# Redesigning a minibinder against NrdH-redoxin

The target, NrdH-redoxin from Micrococcaceae: MTINLYTPAEGCVQCNATIRTLDKLGVKYNKFTADPAEDVDGLLGEAIRERAAQGNLGQQFPFVQIFNEEHELTAEWCGNRPDMIATHVQAAL

The starting minibinder, 89 residues long: QNNSSSGEIILIVDVFEKKLEKMRGDPEPQAIVLEYFEKVIKEMEKKTGGKLFSGLSKKQEKKYEKKFRKIKRKRKKLVAKNPNLLKQQ

Modelled complex:
Amino acid sequence: MTINLYTPAEGCVQCNATIRTLDKLGVKYNKFTADPAEDVDGLLGEAIRERAAQGNLGQQFPFVQIFNEEHELTAEWCGNRPDMIATHVQAAL
Amino acid sequence: QNNSSSGEIILIVDVFEKKLEKMRGDPEPQAIVLEYFEKVIKEMEKKTGGKLFSGLSKKQEKKYEKKFRKIKRKRKKLVAKNPNLLKQQ
């Protein structure tokens, strides 16, 4: 299982809550910064917003993706979702 | 015919090339950016009637077609490894 977490550089209460929950579960995750200020046009942030809009996921960070051992996407969501963490991370341990 | 569209393709290719280079070693965020690239290119193809590089000089067209092919190759490799990545809900 691969967990990818996309956050702004700073000021994300929901990101911190999500990270705390993942840390309590003892799971490893990859964290990527989707900060518009790090890039000329904030392209990663734009790409995330477009994917989230097309999936009707909302627009709140963090953006989270879960991949299985075959590298297939099994879940994705926006925001702090303890229900999604329980279903797709904790239950898969 | 849309001359503003020829300037747009140069900007699009350059911006995506730069961003993907900065993400070297980070395949998952590259996948998200490459998926977005395909959506942007599809919109450009609609605008230009499938003639993305129309209005460029021969030298610029050759340069930017080469850059475009490199981005498309990177996307093809990623799709082959992660077929569900391009899937919507």

The site spans a target helix, including Leu43, Leu44, Glu46, Ala47, Glu50 and Arg51, and nearby strands bearing Tyr6, Phe32, Phe63 and Phe67. The binder meets this mix of nonpolar and charged side chains with its first two helices, the loop between them and its C-terminal tail. All structures and binding effects here are computational predictions, with no experimental measurement behind them.

Each round makes a mutation in the parent, the best design so far.

## Round 1

What happens on changing binder tyrosine 36 to glycine, in helix 2?

Result: Predicted binding is much weaker. Tyr36 lies against target Leu43, Glu46, Ala47 and Glu50, whereas the glycine variant cannot be placed reliably. Losing the broad ring probably uncovers this patch, and flexible glycine may also loosen the helix. The parent stays.

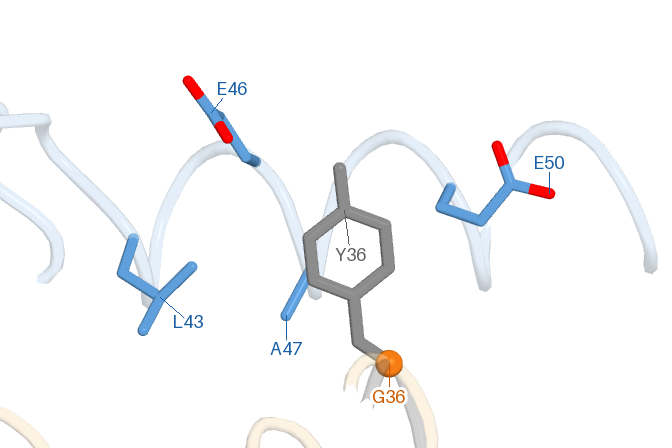
Tyrosine 36 (gray) to glycine (orange), overlaid on the parent's pose, with target Leu43, Glu46, Ala47 and Glu50 in blue. These views use one predicted model apiece and draw its polar contacts as dashes; a bond that most other predictions lack is treated as absent in the text.

## Round 2

How does the binder respond to glutamate 65 to alanine, in helix 3?

Result: Predicted affinity is higher, and this variant becomes the parent. Neither residue has a steady target contact. Elsewhere, binder Tyr36 gains a hydrogen bond to target Glu46, while binder Lys19 loses touch with target Leu44. The benefit seems indirect, perhaps reflecting alanine's preference for helices.

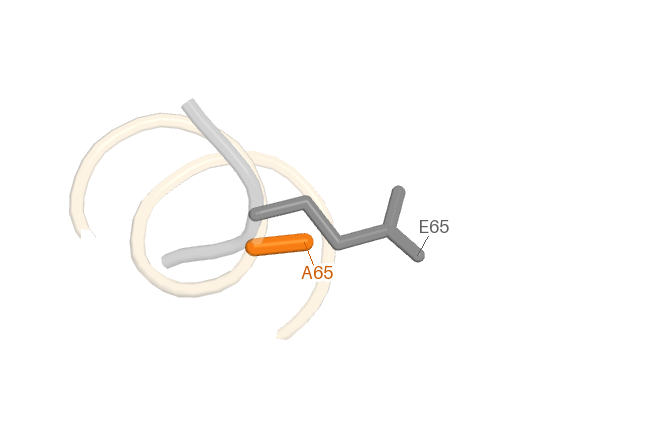
Glutamate 65 to alanine, with no target residue near enough to show.

## Round 3

What does valine 15 to tyrosine do in the binder's first helix?

Result: Predicted binding is essentially unchanged. Val15 only grazes target Asp41 and Leu43. With tyrosine the binder sits differently, and the ring meets target Leu43, Glu46, Ala47 and Glu50. Binder Tyr36 already covers that patch in the parent, so the new pose may simply trade one arrangement for another. Valine stays.

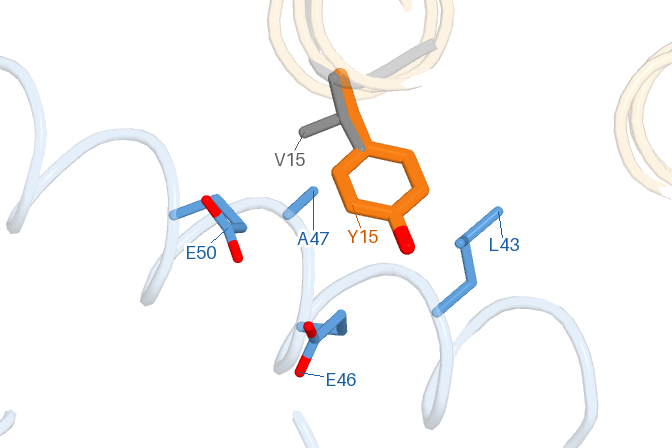
Valine 15 to tyrosine, with the parent overlaid on the new pose beside target Leu43, Glu46, Ala47 and Glu50.

## Round 4

Does changing isoleucine 32 to leucine matter in binder helix 2?

Result: Predicted affinity is about the same. Both side chains touch target Tyr6, but leucine exchanges target Ala47 and Ile48 for Leu44 and Phe63. Binder Glu28 also reaches target His71. These equally sized, differently branched residues appear to suit the nonpolar pocket similarly in this parent, and the mutation is not kept.

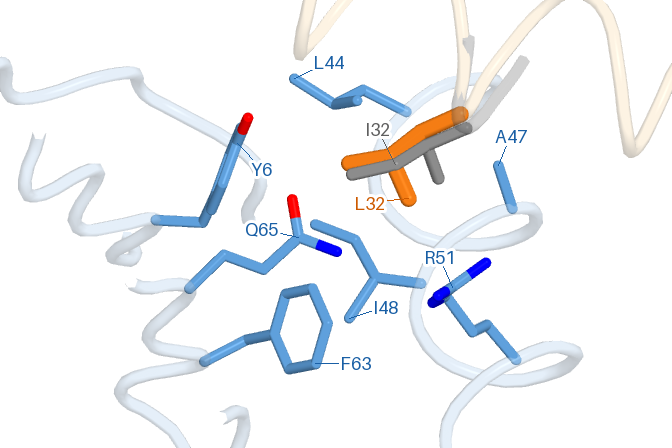
Isoleucine 32 to leucine among target Tyr6, Leu44, Ala47, Ile48 and Phe63.

## Round 5

What about isoleucine 32 to asparagine at the same position?

Result: Predicted binding is greatly reduced. Isoleucine nestles against target Tyr6, Ala47 and Ile48, but no dependable complex emerges with asparagine. Burying a polar amide among largely nonpolar neighbors probably costs hydrogen bonds to water without replacing them. The parent is retained.

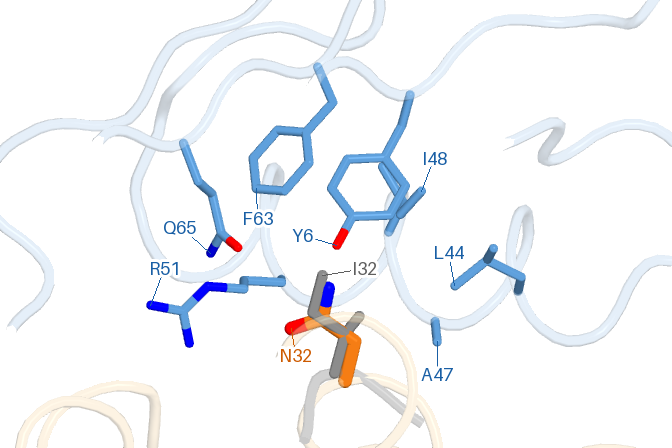
Isoleucine 32 to asparagine, overlaid on the parent's pose near target Tyr6, Ala47 and Ile48.

## Round 6

What follows from aspartate 26 to histidine, in the loop between the binder's first two helices?

Result: Predicted binding is stronger, and His26 is carried forward. Both residues rest against target Phe32, so the contacts alone do not explain the gain. A histidine ring may be a better neighbor for that aromatic surface than a charged carboxylate.

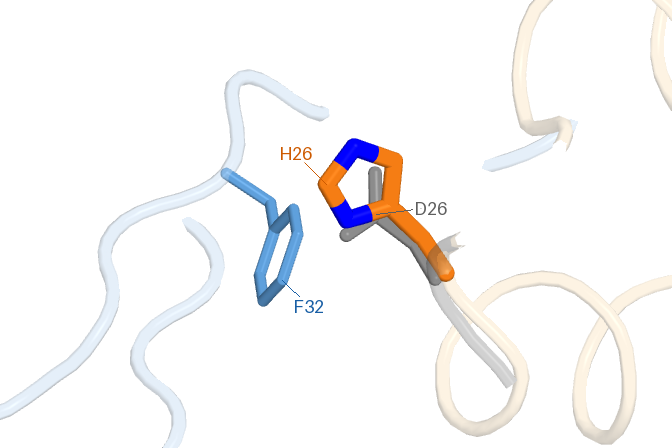
Aspartate 26 to histidine beside target Phe32.

## Round 7

How does proline 29 to alanine fare, near the start of binder helix 2?

Result: Predicted affinity is lower, so proline stays. Alanine keeps the contacts with target Tyr6 and Phe32, and binder Met23, His26 and Ile32 gain contacts with target Phe32, Asn30 and Gln65, respectively. These changes do not account for the decline. Proline's rigid ring may fit the aromatic surface more closely or steady the start of the helix.

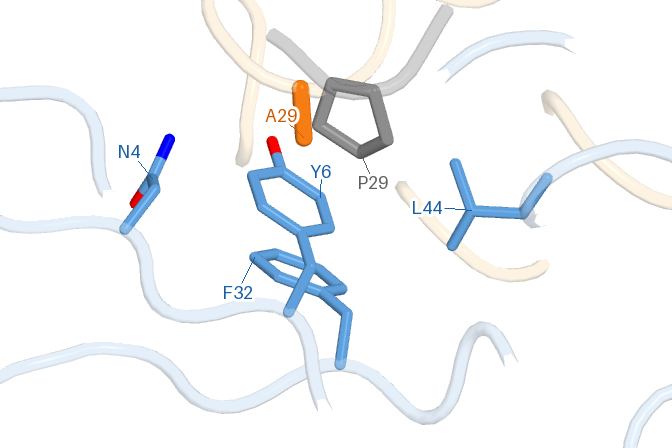
Proline 29 to alanine with target Asn4, Tyr6, Phe32 and Leu44.

## Round 8

What is the effect of tyrosine 36 to lysine in binder helix 2?

Result: Predicted affinity is far lower, and the mutation is dropped. Tyrosine covers target Leu43, Glu46, Ala47 and Glu50, while the lysine variant has no convincing placement. A positive charge might seem suited to those glutamates, but together with the glycine result, this suggests that the patch favors a broad ring.

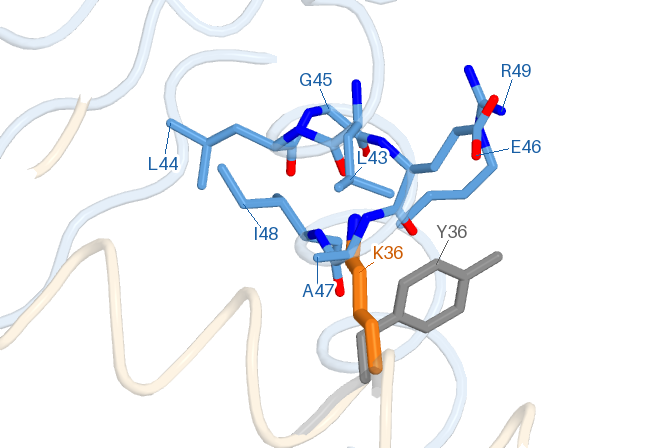
Tyrosine 36 to lysine, overlaid on the parent's pose near target Leu43, Glu46 and Ala47.

## Round 9

In the binder's tail, what comes of leucine 85 to lysine?

Result: Predicted binding is roughly unchanged. Leu85 leans on target Phe67, whereas lysine only brushes target Leu73. Binder Asn84 loses target Glu72, but binder Leu86 picks up target Leu73, Thr74 and Ala75. The tail seems able to compensate by rearranging. The parent keeps leucine.

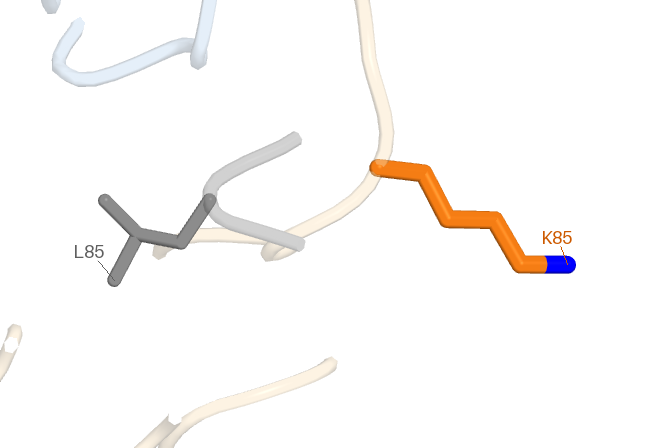
Leucine 85 to lysine, with the parent overlaid on the new pose and no target residue close enough to draw.

## Round 10

How does glutamate 28 to valine play out, early in binder helix 2?

Result: The variant has much weaker predicted binding and is set aside. Glu28 lies against target Phe67, and with valine the binder's placement becomes uncertain. That contact does not readily explain so large a loss. Valine's short, branched side chain may lack the reach, and it is less favorable in a helix.

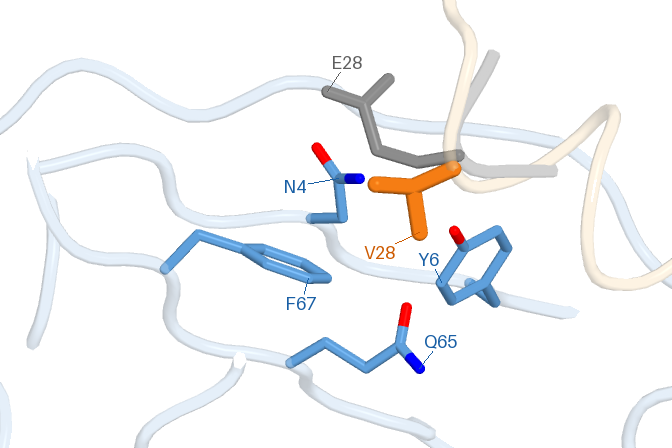
Glutamate 28 to valine near target Asn4, Tyr6, Gln65 and Phe67.

## Round 11

What happens with phenylalanine 16 to glutamate in binder helix 1?

Result: Predicted binding is sharply reduced. Phe16 sits against target Leu43, which glutamate scarcely reaches. Binder Lys39 also loses its packing and salt bridge with target Glu50, although binder Lys18 and Lys19 gain target Val40 and Leu44, respectively. A carboxylate is probably a poor cover for a leucine with acidic neighbors. Phenylalanine stays.

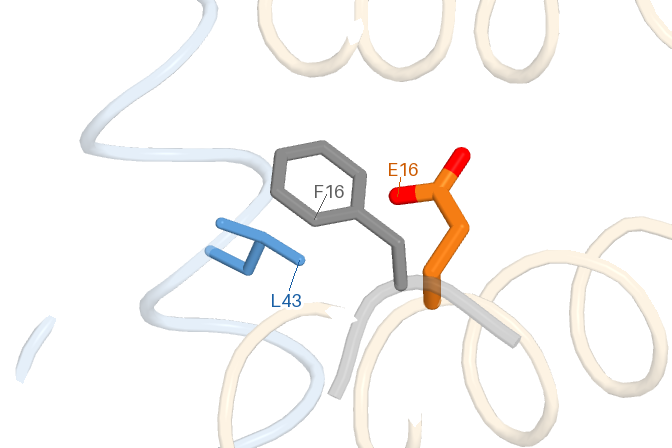
Phenylalanine 16 to glutamate beside target Leu43.

## Round 12

Does glutamine 88 to glutamate make a difference near the binder's C-terminus?

Result: Predicted affinity holds about level. Gln88 makes only glancing contact with target Arg51 and Leu73, and glutamate has no consistent partner. There appears to be little to lose here in this parent, which is retained.

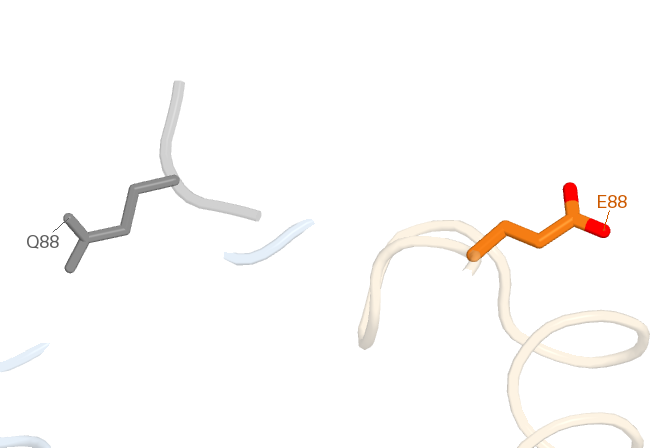
Glutamine 88 to glutamate, with the parent overlaid on the new pose and no target residue within drawing range.

## Round 13

What does isoleucine 32 to leucine do now that the binder carries His26?

Result: Predicted binding is improved, giving a new parent. As in round 4, leucine keeps target Tyr6 and trades Ala47 and Ile48 for Leu44 and Phe63. This time the tail also engages further: binder Leu85 meets target His71, binder Leu86 meets target Arg51, and binder Gln88 hydrogen-bonds to the backbone of target Thr74.

The parents in these two rounds differ only at position 26, which suggests that leucine's value depends on that residue, perhaps through how the binder settles onto the site.

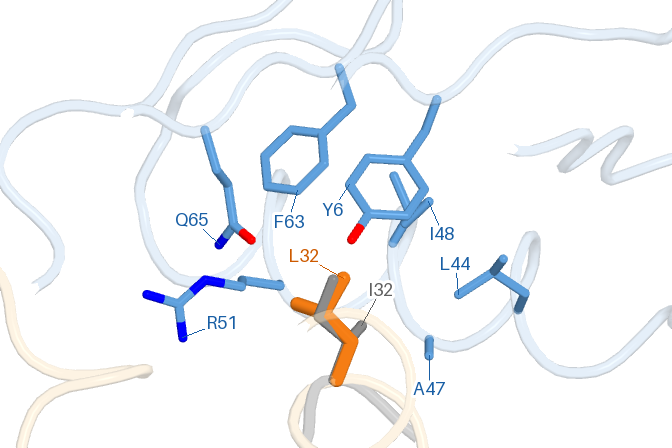
Isoleucine 32 to leucine surrounded by target Tyr6, Leu44, Ala47, Ile48 and Phe63.

## Round 14

How does valine 15 to tyrosine fare in helix 1 of this parent?

Result: Predicted affinity is much lower, and valine stays. Val15 now rests on target Leu43, while tyrosine meets target Asp41 instead. Target His71 loses its hydrogen bonds with binder Glu28 and Asn82 and its contact with binder Leu85. The bulky ring, tolerated in a different pose in round 3, may be incompatible with this parent's arrangement.

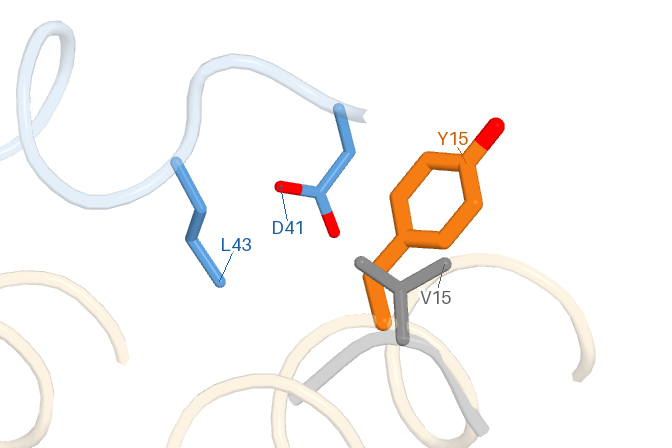
Valine 15 to tyrosine near target Asp41 and Leu43.

## Round 15

What comes of lysine 19 to histidine, also in binder helix 1?

Result: There is little change in predicted binding. Histidine keeps lysine's contact with target Leu43 and adds target Val40. Binder Leu32 also reaches target Gln65, and binder Gln88 reaches target Leu73. The extra contacts bring no clear benefit, and the positive charge seems dispensable. The parent keeps lysine.

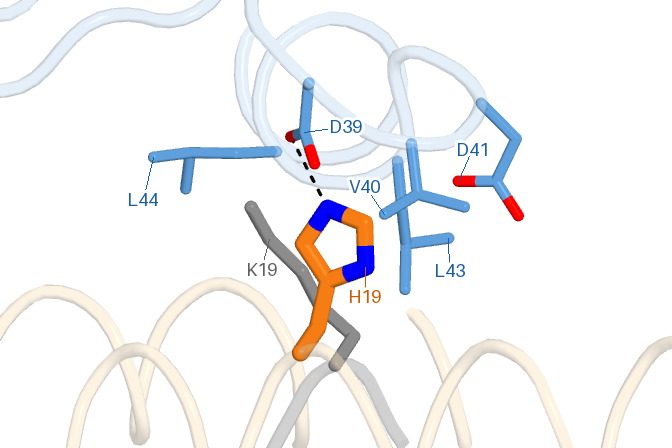
Lysine 19 to histidine with target Asp39, Val40 and Leu43.

## Round 16

How does binder helix 2 take proline 29 to phenylalanine?

Result: Predicted binding is far weaker, so the parent stands. Pro29 is tucked against target Tyr6, Phe32 and Leu44, and the variant yields no trustworthy bound structure. Phenylalanine is probably too large for the space. Since alanine also falls short, proline's compact shape and rigidity may both matter.

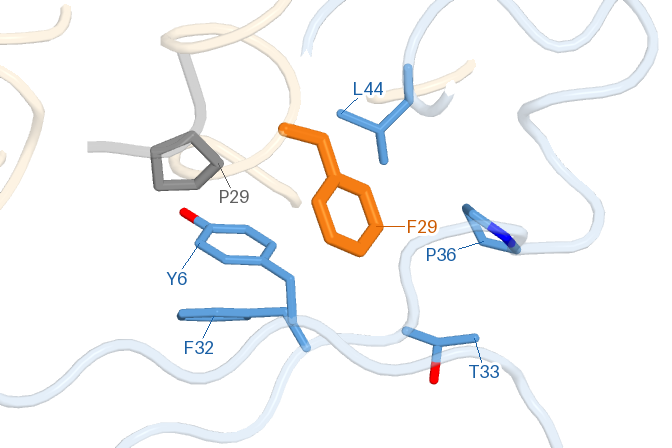
Proline 29 to phenylalanine among target Tyr6, Phe32 and Leu44.

## Round 17

What does glutamine 88 to glutamate do in the tail of the Leu32 parent?

Result: Predicted binding is reduced, and glutamine stays. Gln88 now touches target Thr74 and hydrogen-bonds to its backbone, whereas glutamate finds no steady contact. Binder Gln89 gains a hydrogen bond to target Glu76, but target His71 loses its hydrogen bonds with binder Glu28 and Asn82 and its packing with binder Leu85.

Glutamine's amide can donate a hydrogen bond and glutamate's carboxylate cannot. That may explain why the mutation matters here but not in round 12, when the backbone bond is absent.

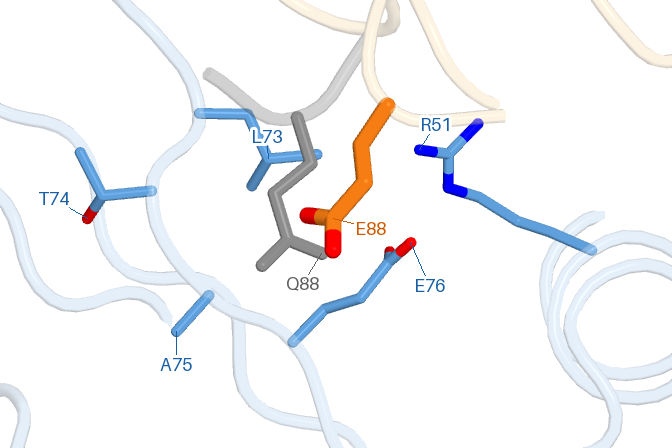
Glutamine 88 to glutamate near target Leu73, Thr74 and Glu76.

## The final design

The best design is the one from round 13, combining glutamate 65 to alanine, aspartate 26 to histidine and isoleucine 32 to leucine. Its predicted binding is much stronger than the starting design's, and its interface is modelled with confidence.

Its sequence: QNNSSSGEIILIVDVFEKKLEKMRGHPEPQALVLEYFEKVIKEMEKKTGGKLFSGLSKKQEKKYAKKFRKIKRKRKKLVAKNPNLLKQQ

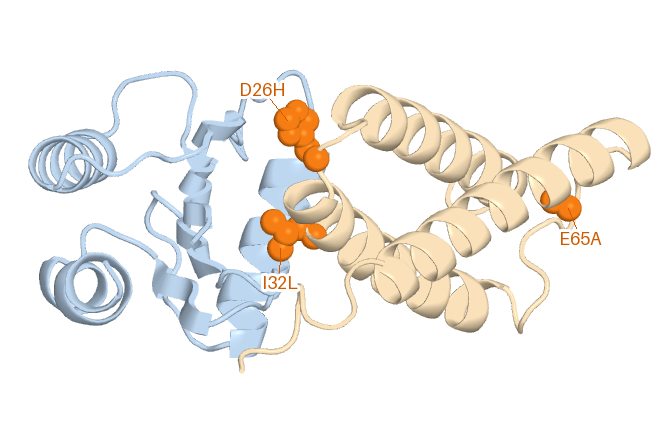
The final complex, with the target in pale blue, the binder in pale orange and the mutated side chains as orange spheres.

## What does this target want from a binder?

The predictions favor a closely fitted, largely nonpolar core on binder helix 2. That means compact proline at 29 against target Tyr6, Phe32 and Leu44, an aliphatic residue at 32, and tyrosine at 36 across target Leu43, Glu46, Ala47 and Glu50. Histidine is preferred to aspartate at binder position 26, and in its presence leucine is preferred to isoleucine at 32. Binder Val15 and Phe16 cover target Leu43, while alanine is favored at binder position 65, away from the interface.

Around this core, the favored model has polar partners. Binder Glu35 and Lys39 form salt bridges with target Arg51 and Glu50, respectively, though neither is tested by mutation. Binder Glu28 and Asn82 hydrogen-bond to target His71, and the tail follows target Glu72 to Thr74, with glutamine preferred at binder position 88.

The predictions argue against glycine or lysine at binder position 36, asparagine at 32, alanine or phenylalanine at 29, valine at 28 and glutamate at 16. Tyrosine at 15 and glutamate at 88 are also disfavored in the final design, although earlier parents tolerate them, so a mutation is worth judging afresh when its parent changes.